# Designing a minibinder against a tetratricopeptide repeat protein

The target is a tetratricopeptide repeat group 5 domain-containing protein from Hydrogenophaga sp., possibly just one domain of it.

Target sequence: MKDELDVALTRLRQDGQEKSEHIFSSLIATYPDQRDHVLRKRSLVFAEMELFDEAVQDRQAIIDGGQQKVGDFYFAGEYALQAGDYIAARRYFDRVIEIASTGGDPYYLDSSSLLAALASYQLHEDKRCREYLNQIDDNTEVLWLKGFDRVTKQMMTEALDRDKSSS

Starting binder, 75 residues: MILRFTFRARDGTLADVSVRKLGEGRYFIVAIHEGETYTFPSIRHLHMWLAAALEPSPKQESEFARKFERYDRAN

In silico complex, binder last:
Amino acid sequence: MKDELDVALTRLRQDGQEKSEHIFSSLIATYPDQRDHVLRKRSLVFAEMELFDEAVQDRQAIIDGGQQKVGDFYFAGEYALQAGDYIAARRYFDRVIEIASTGGDPYYLDSSSLLAALASYQLHEDKRCREYLNQIDDNTEVLWLKGFDRVTKQMMTEALDRDKSSS
Amino acid sequence: MILRFTFRARDGTLADVSVRKLGEGRYFIVAIHEGETYTFPSIRHLHMWLAAALEPSPKQESEFARKFERYDRAN
Repeated sequence: MKDELDVALTRLRQDGQEKSEHIFSSLIATYPDQRDHVLRKRSLVFAEMELFDEAVQDRQAIIDGGQQKVGDFYFAGEYALQAGDYIAARRYFDRVIEIASTGGDPYYLDSSSLLAALASYQLHEDKRCREYLNQIDDNTEVLWLKGFDRVTKQMMTEALDRDKSSS
Repeated sequence: MILRFTFRARDGTLADVSVRKLGEGRYFIVAIHEGETYTFPSIRHLHMWLAAALEPSPKQESEFARKFERYDRAN
């Protein structure tokens, strides 16, 4: 299966989604227990190609199949943010926050809160942005995002303060 | 000079990363994980693979970023 997946991913990079989609469908039909793994790998290649909407769709397909892993929500949110869909991004990050707050896996909690703050800032919802920022450690950061590069709590706080002063 | 860094994946496995600066903004980047060798055209591509495939802790990502910044500036 690994070699077949590598060939499929190479075909996607070379020929695009439309010409490679049937290869992934056949792969999943042959190895149905590997469906989520295949979709996670394909979503990564879509993100490398800066096809962020397609990357989100693959993560959402995993979630629709019943998987509730925080990583799938987090990366769907990260890709949605890079696609400019700030409403969807925040919904995904809120799901990560909700899982952590109800006793679930807290792995991406601070990162999700920081990026939900960024999404709220882009939506001009300054109060909600500050609410997210107040929930995280001061040294929280997310790195190497397309279009944002480096996001920190300090940078977001400074942006909010500048906007308030300019008003 | 070669920057070396070992990431611990969320599943506990190790990924050994090597970065050699070839020029301004140009790097030779290799990762070895579970006996497989991966190369990347940029630090962003390395990060994307690390983050999505291995899920190392955000603290490790930050530590690597600071070591890379020092390495890049010094070379």

The target's site combines helical residues (including L44, A47, E48, Y74, F75 and S111), loop residues (E50, D105, Y107 and Y108) and strand residues (E141 to W144, and R150). It offers aromatic rings to pack against and charges to pair with.

All structures and binding outcomes here are computed, not measured. Each trial makes one or two swaps in the parent sequence, the best binder design so far.

## Trial 1: R44->D + M48->W

For the R44->D + M48->W variant, predicted affinity declines sharply. Both positions lie in the binder's first helix, where R44 only grazes the target and M48 rests against target L44, A47 and E48. The variant has no reliable placement, so its contacts cannot be read. Aspartate may repel target E50, or tryptophan may be too bulky. The starting design remains the parent sequence.

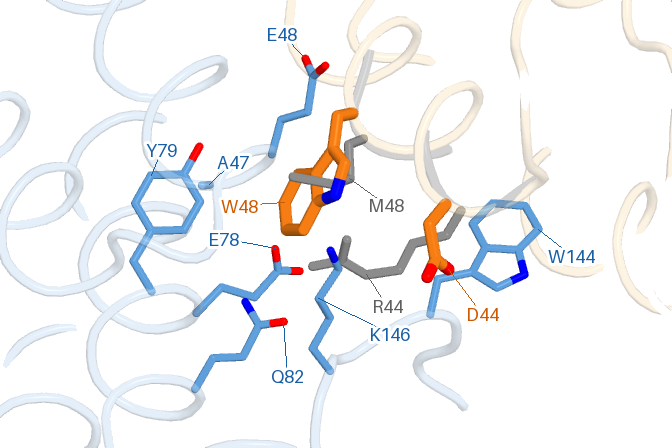
R44->D + M48->W near target A47, E48 and W144, with old side chains gray, new ones orange and target residues blue. The close-ups each come from a single predicted structure, whose polar contacts are dashed; the text counts only contacts that most of the models share.

## Trial 2: H47->R

Carrying H47->R, the modelled complex appears far less stable than that of the parent sequence. Binder H47, in the first helix, hydrogen-bonds to the backbone of target L143 and packs against W144. With arginine, the binding geometry becomes uncertain, perhaps because a long, flexible side chain cannot reproduce the ring's fit. H47 stays.

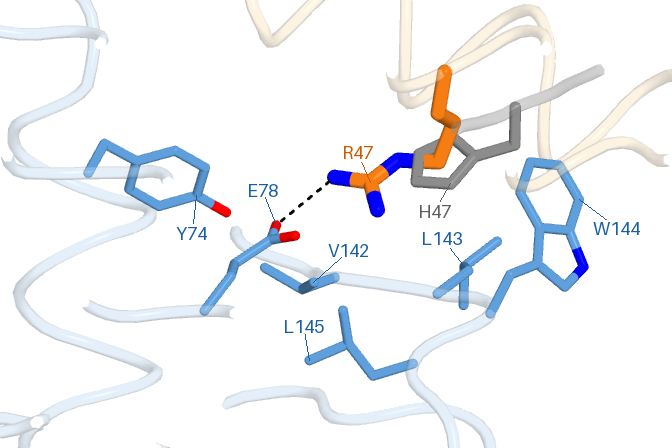
H47->R beside target V142, L143 and W144.

## Trial 3: H47->D

Of the parent sequence and the H47->D variant, the better predicted binder is by far the parent. Aspartate has no ring to lay against target W144, and no dependable complex emerges. Since both charges fare badly, the position probably needs histidine's shape and hydrogen bonding. The swap is dropped.

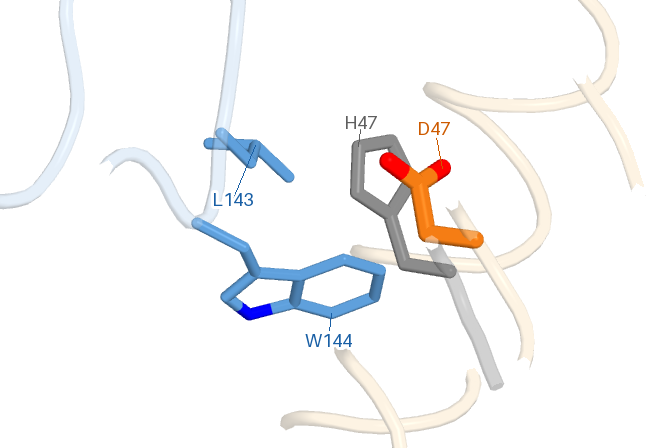
H47->D beside target L143 and W144.

## Trial 4: E55->D + E61->F

The predicted outcome of E55->D + E61->F is a large loss of binding. Binder E55, in the loop between the helices, packs against target F75 and Y108, hydrogen-bonds to Y108 and makes a backbone hydrogen bond with Y107. Binder E61, in the second helix, merely brushes target L143 and W144. The shorter acid may fall short of Y108, but the variant cannot be placed reliably and either swap could be responsible. Neither is kept.

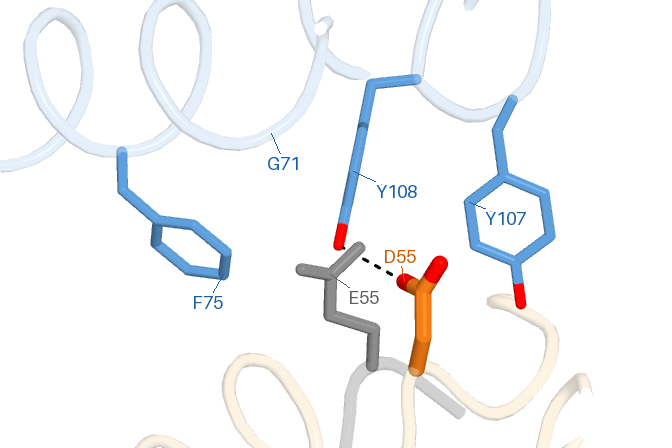
E55->D among target G71, F75, Y107 and Y108.

## Trial 5: R44->L

For the R44->L variant, computed affinity falls steeply. Binder R44 makes only glancing contact with target residues such as E50, F52 and W144, yet leucine leaves the complex ill-defined. Those contacts hardly explain the loss, though a positive charge near target E50 may matter. R44 is retained.

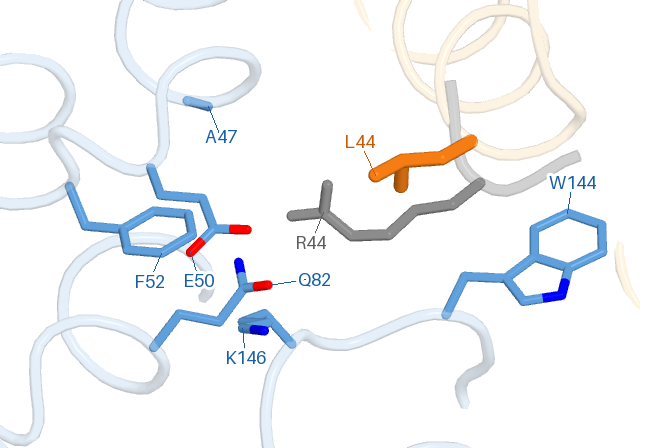
R44->L near target E50, F52 and W144.

## Trial 6: S62->T

Carrying S62->T, the modelled complex appears less stable than the parent's. Binder S62, in the second helix, hydrogen-bonds to target E141, and threonine preserves that bond. Elsewhere, binder H47 loses its bond to the target L143 backbone. The added methyl group may nudge the binder along the strand, so keeping a local contact need not preserve the overall fit. Serine stays.

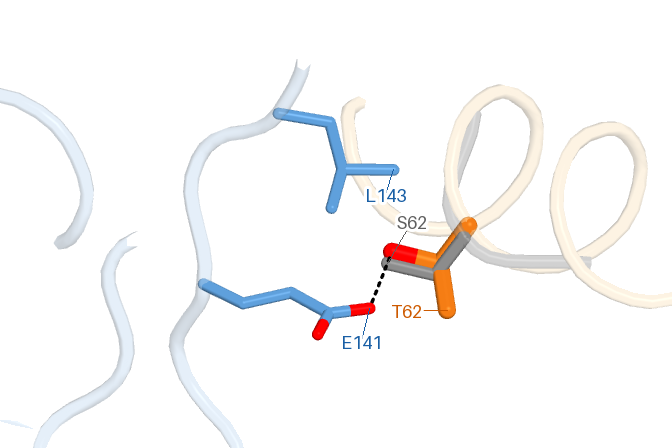
S62->T beside target E141 and L143.

## Trial 7: R10->N + E36->T

Between the parent sequence and the R10->N + E36->T variant, the prediction strongly favors the parent. Binder R10, in a loop, forms a salt bridge with target D105 and lies against Y107, while binder E36, in the fourth strand, scarcely reaches target K2. The variant finds no convincing position. Neutral asparagine cannot form the salt bridge, a plausible but unisolated cause. Both swaps are discarded.

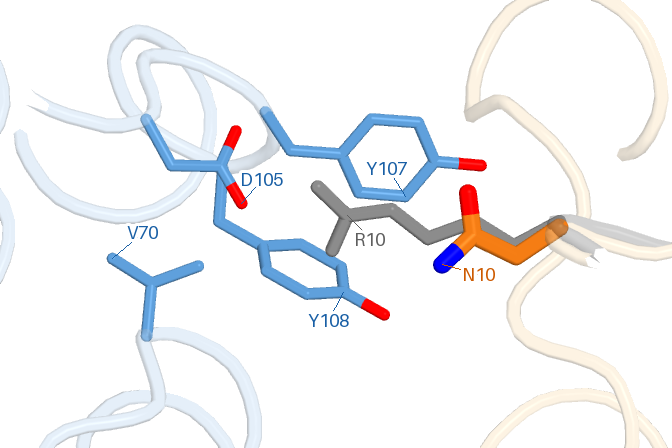
R10->N near target D105, Y107 and Y108, with the variant laid onto the earlier design's pose.

## Trial 8: R44->H + A52->E

The computed outcome of R44->H + A52->E is a major loss of binding. Binder A52, like R44 in the first helix, has only faint contacts, in its case with target L44, R59, F75 and Y79. The variant's placement is unresolved. Histidine lacks arginine's reach and dependable charge, while glutamate may crowd a largely nonpolar patch. The parent sequence stands.

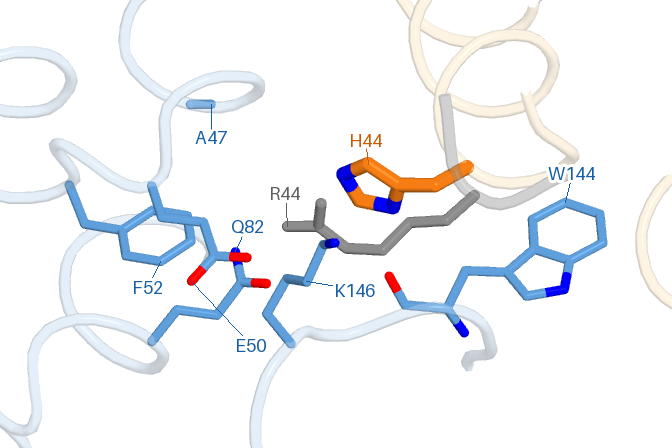
R44->H near target E50, F52 and W144.

## Trial 9: R10->E + E55->D

For the R10->E + E55->D variant, predicted affinity drops heavily. Both binder positions normally engage the target loop carrying D105, Y107 and Y108, and the variant has no trustworthy arrangement. Glutamate would face target D105 with a like charge, and aspartate shortens the reach toward Y108. Either or both could matter, and neither is carried forward.

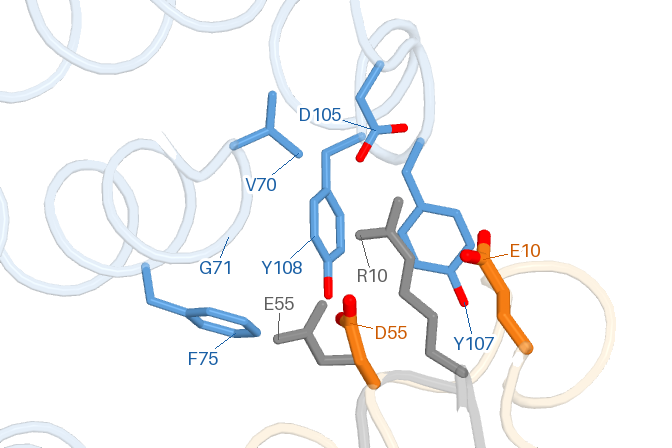
R10->E + E55->D near target F75, D105, Y107 and Y108, with the variant laid onto the earlier design's pose.

## Trial 10: E55->S

Carrying E55->S, the modelled complex appears much less stable than the parent's, and its geometry is uncertain. This trial isolates binder position 55. Serine can hydrogen-bond, but is probably too short to replace glutamate's contacts with target F75 and Y108. E55 stays.

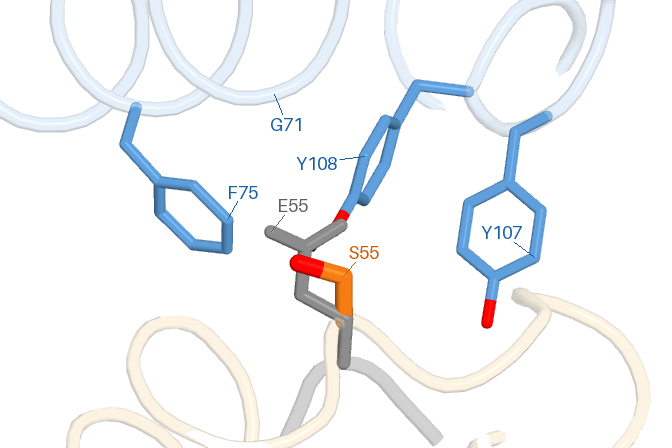
E55->S among target F75, Y107 and Y108.

## Trial 11: E55->M

Of the parent sequence and the E55->M variant, the parent is predicted to bind far better. Methionine has roughly glutamate's length but no carboxylate to accept a hydrogen bond from target Y108, and no clear binding mode results. Length alone therefore seems insufficient, and the swap is dropped.

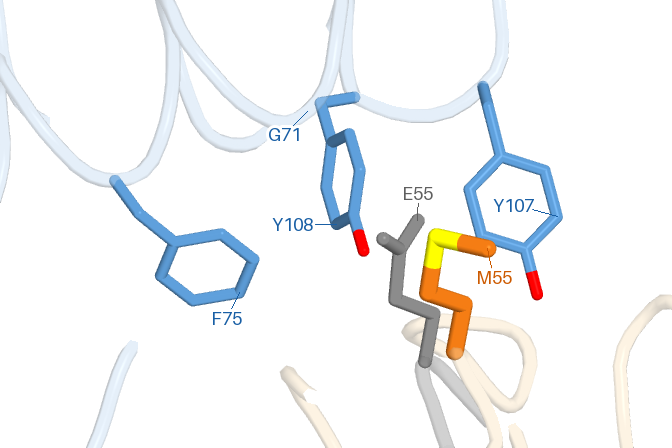
E55->M among target F75, Y107 and Y108.

## Trial 12: E69->D

The predicted outcome of E69->D is a loss of binding. Binder E69, in the second helix, forms a salt bridge with target R150, whereas aspartate, one carbon shorter, holds no lasting contact. Binder S62 gains packing against target E141, and binder R66 no longer sits near the like-charged R150, but these changes apparently do not compensate. Glutamate is retained.

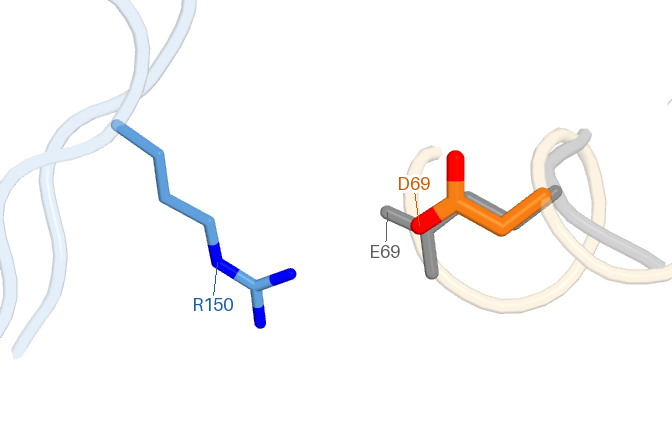
E69->D near target R150.

## Trial 13: P58->S

For the P58->S variant, computed affinity declines greatly. Binder P58, at the start of the second helix, only skims target S111, so contacts say little about why the variant cannot be confidently placed. Serine may give up proline's rigidity without adding useful contact. The parent sequence is unchanged.

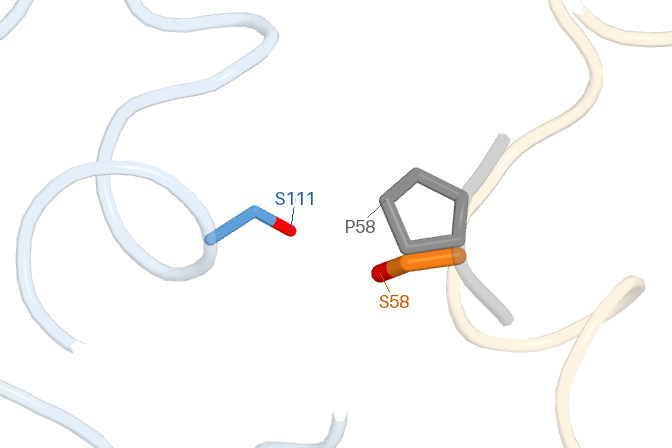
P58->S near target S111.

## Trial 14: E55->K + A65->K

Carrying E55->K + A65->K, the modelled complex appears far less stable than the parent's, with no well-defined arrangement. Lysine at binder position 55 removes the carboxylate beside target Y108. At position 65, in the second helix, it replaces a small alanine that packs against target W144. Since single swaps of E55 already cost heavily, the effect of A65->K remains unknown. Both are set aside.

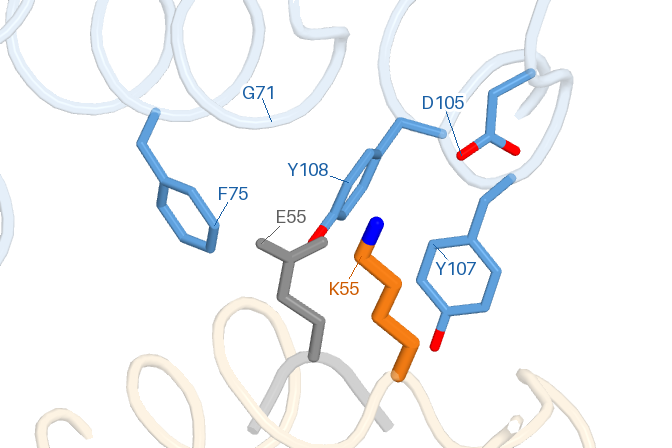
E55->K near target F75, D105, Y107 and Y108.

## Trial 15: E36->D + E55->Y

Of the parent sequence and the E36->D + E55->Y variant, the better predicted binder is the parent, by a wide margin. The first swap shortens a binder side chain that hardly meets target K2, and the second brings a bulky ring toward target F75 and Y108. The resulting placement is unreliable. Tyrosine probably cannot mimic glutamate's fit, although the two effects are not separated. Neither swap is kept.

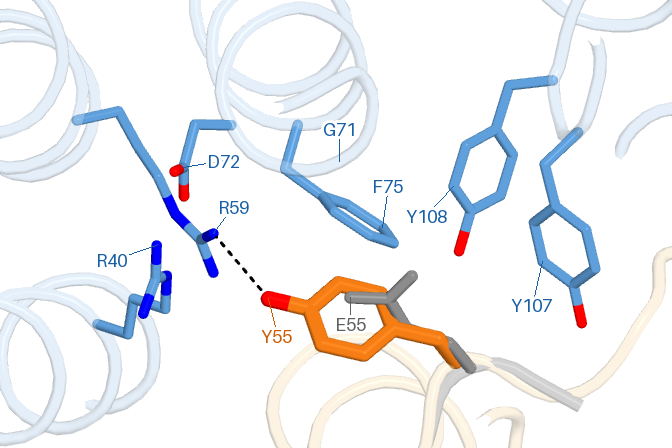
E55->Y near target R59, F75, Y107 and Y108.

## Trial 16: P58->H + E61->L

The predicted outcome of P58->H + E61->L is a large gain in binding. Where proline only grazed target S111, binder H58 hydrogen-bonds to it and packs against target Y74 and Y108. Binder L61 lightly touches target L143, and binder A52 now packs against target F75.

Histidine's polar ring plausibly suits this spot by supplying both aromatic packing and a hydrogen bond, a combination serine lacks. Removing the charge at binder position 61 might also help, as target E141 is nearby. The credit belongs to the pair, and this variant becomes the parent sequence.

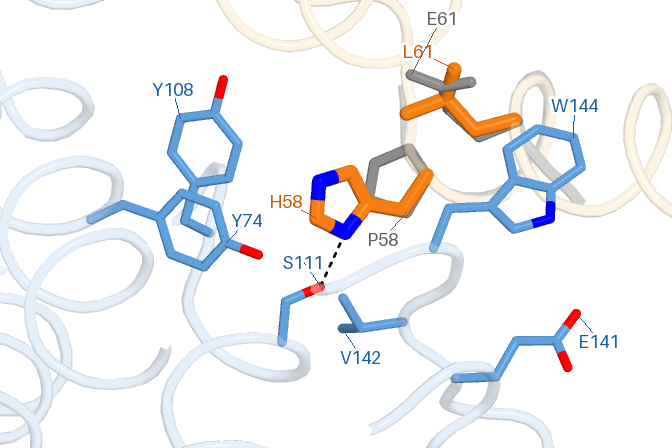
P58->H + E61->L near target Y74, Y108, S111, E141 and W144.

## Trial 17: P56->V

For the P56->V variant, predicted affinity improves over the new parent sequence. In the binder's loop between the helices, both proline and valine just brush target Y107. Elsewhere, binder M48 gains packing against target L44, while binder E55 loses its packing against target F75. Direct contacts do not explain the gain, though releasing proline's backbone constraint may let the loop settle differently. The swap is kept.

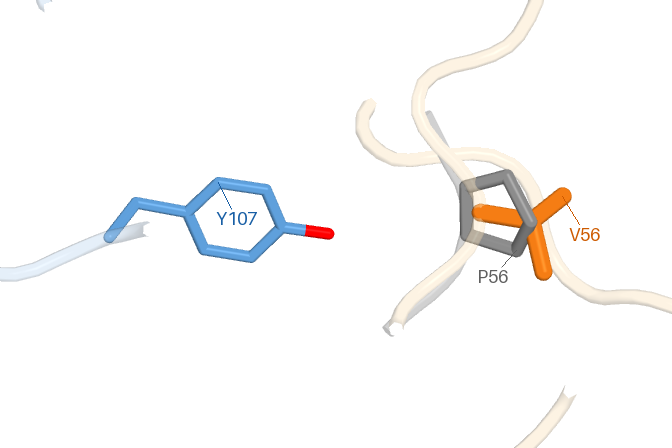
P56->V beside target Y107.

## The best design

The best design carries P56->V + P58->H + E61->L. It is predicted to bind far better than the start, with a confidently modelled interface.

Final sequence: MILRFTFRARDGTLADVSVRKLGEGRYFIVAIHEGETYTFPSIRHLHMWLAAALEVSHKQLSEFARKFERYDRAN

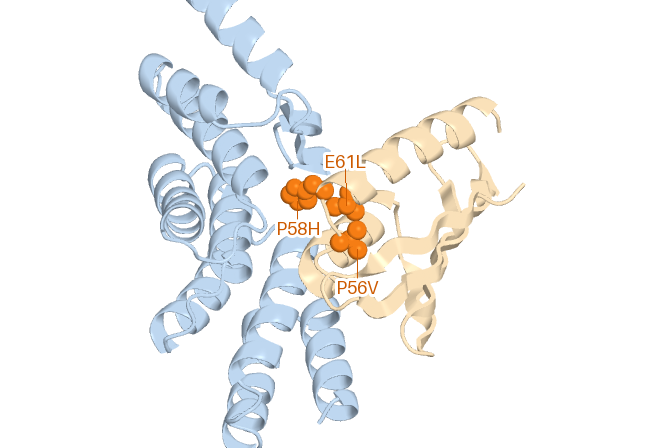
The whole final complex, with the target pale blue, the binder pale orange and side chains that differ from the start as orange spheres.

## What this target wants from a binder

The predictions favor close packing on the target's aromatic rings, supported by polar groups of the right length. Around target Y74, Y107, Y108 and S111, they favor glutamate at binder position 55, valine at 56, and histidine at 58 together with leucine at 61. Along the target strand, they favor binder H47 packed against L143 and W144, and a small hydroxyl-bearing S62 bonded to E141.

Salt bridges in the final model join binder R10, R44, R66 and E69 to target D105, E50, E141 and R150, respectively. Of these binder residues, only R44 and E69 are tested singly, and both are preferred to their replacements. Binder M48 covers target L44, A47 and E48, while binder A51 and A52 meet target F75, though no trial isolates their contributions.

The predictions argue against replacing binder E55, putting arginine or aspartate at 47, shortening E69, branching S62 or placing serine at 58. They also caution against treating lightly contacting residues such as R44 as free to change.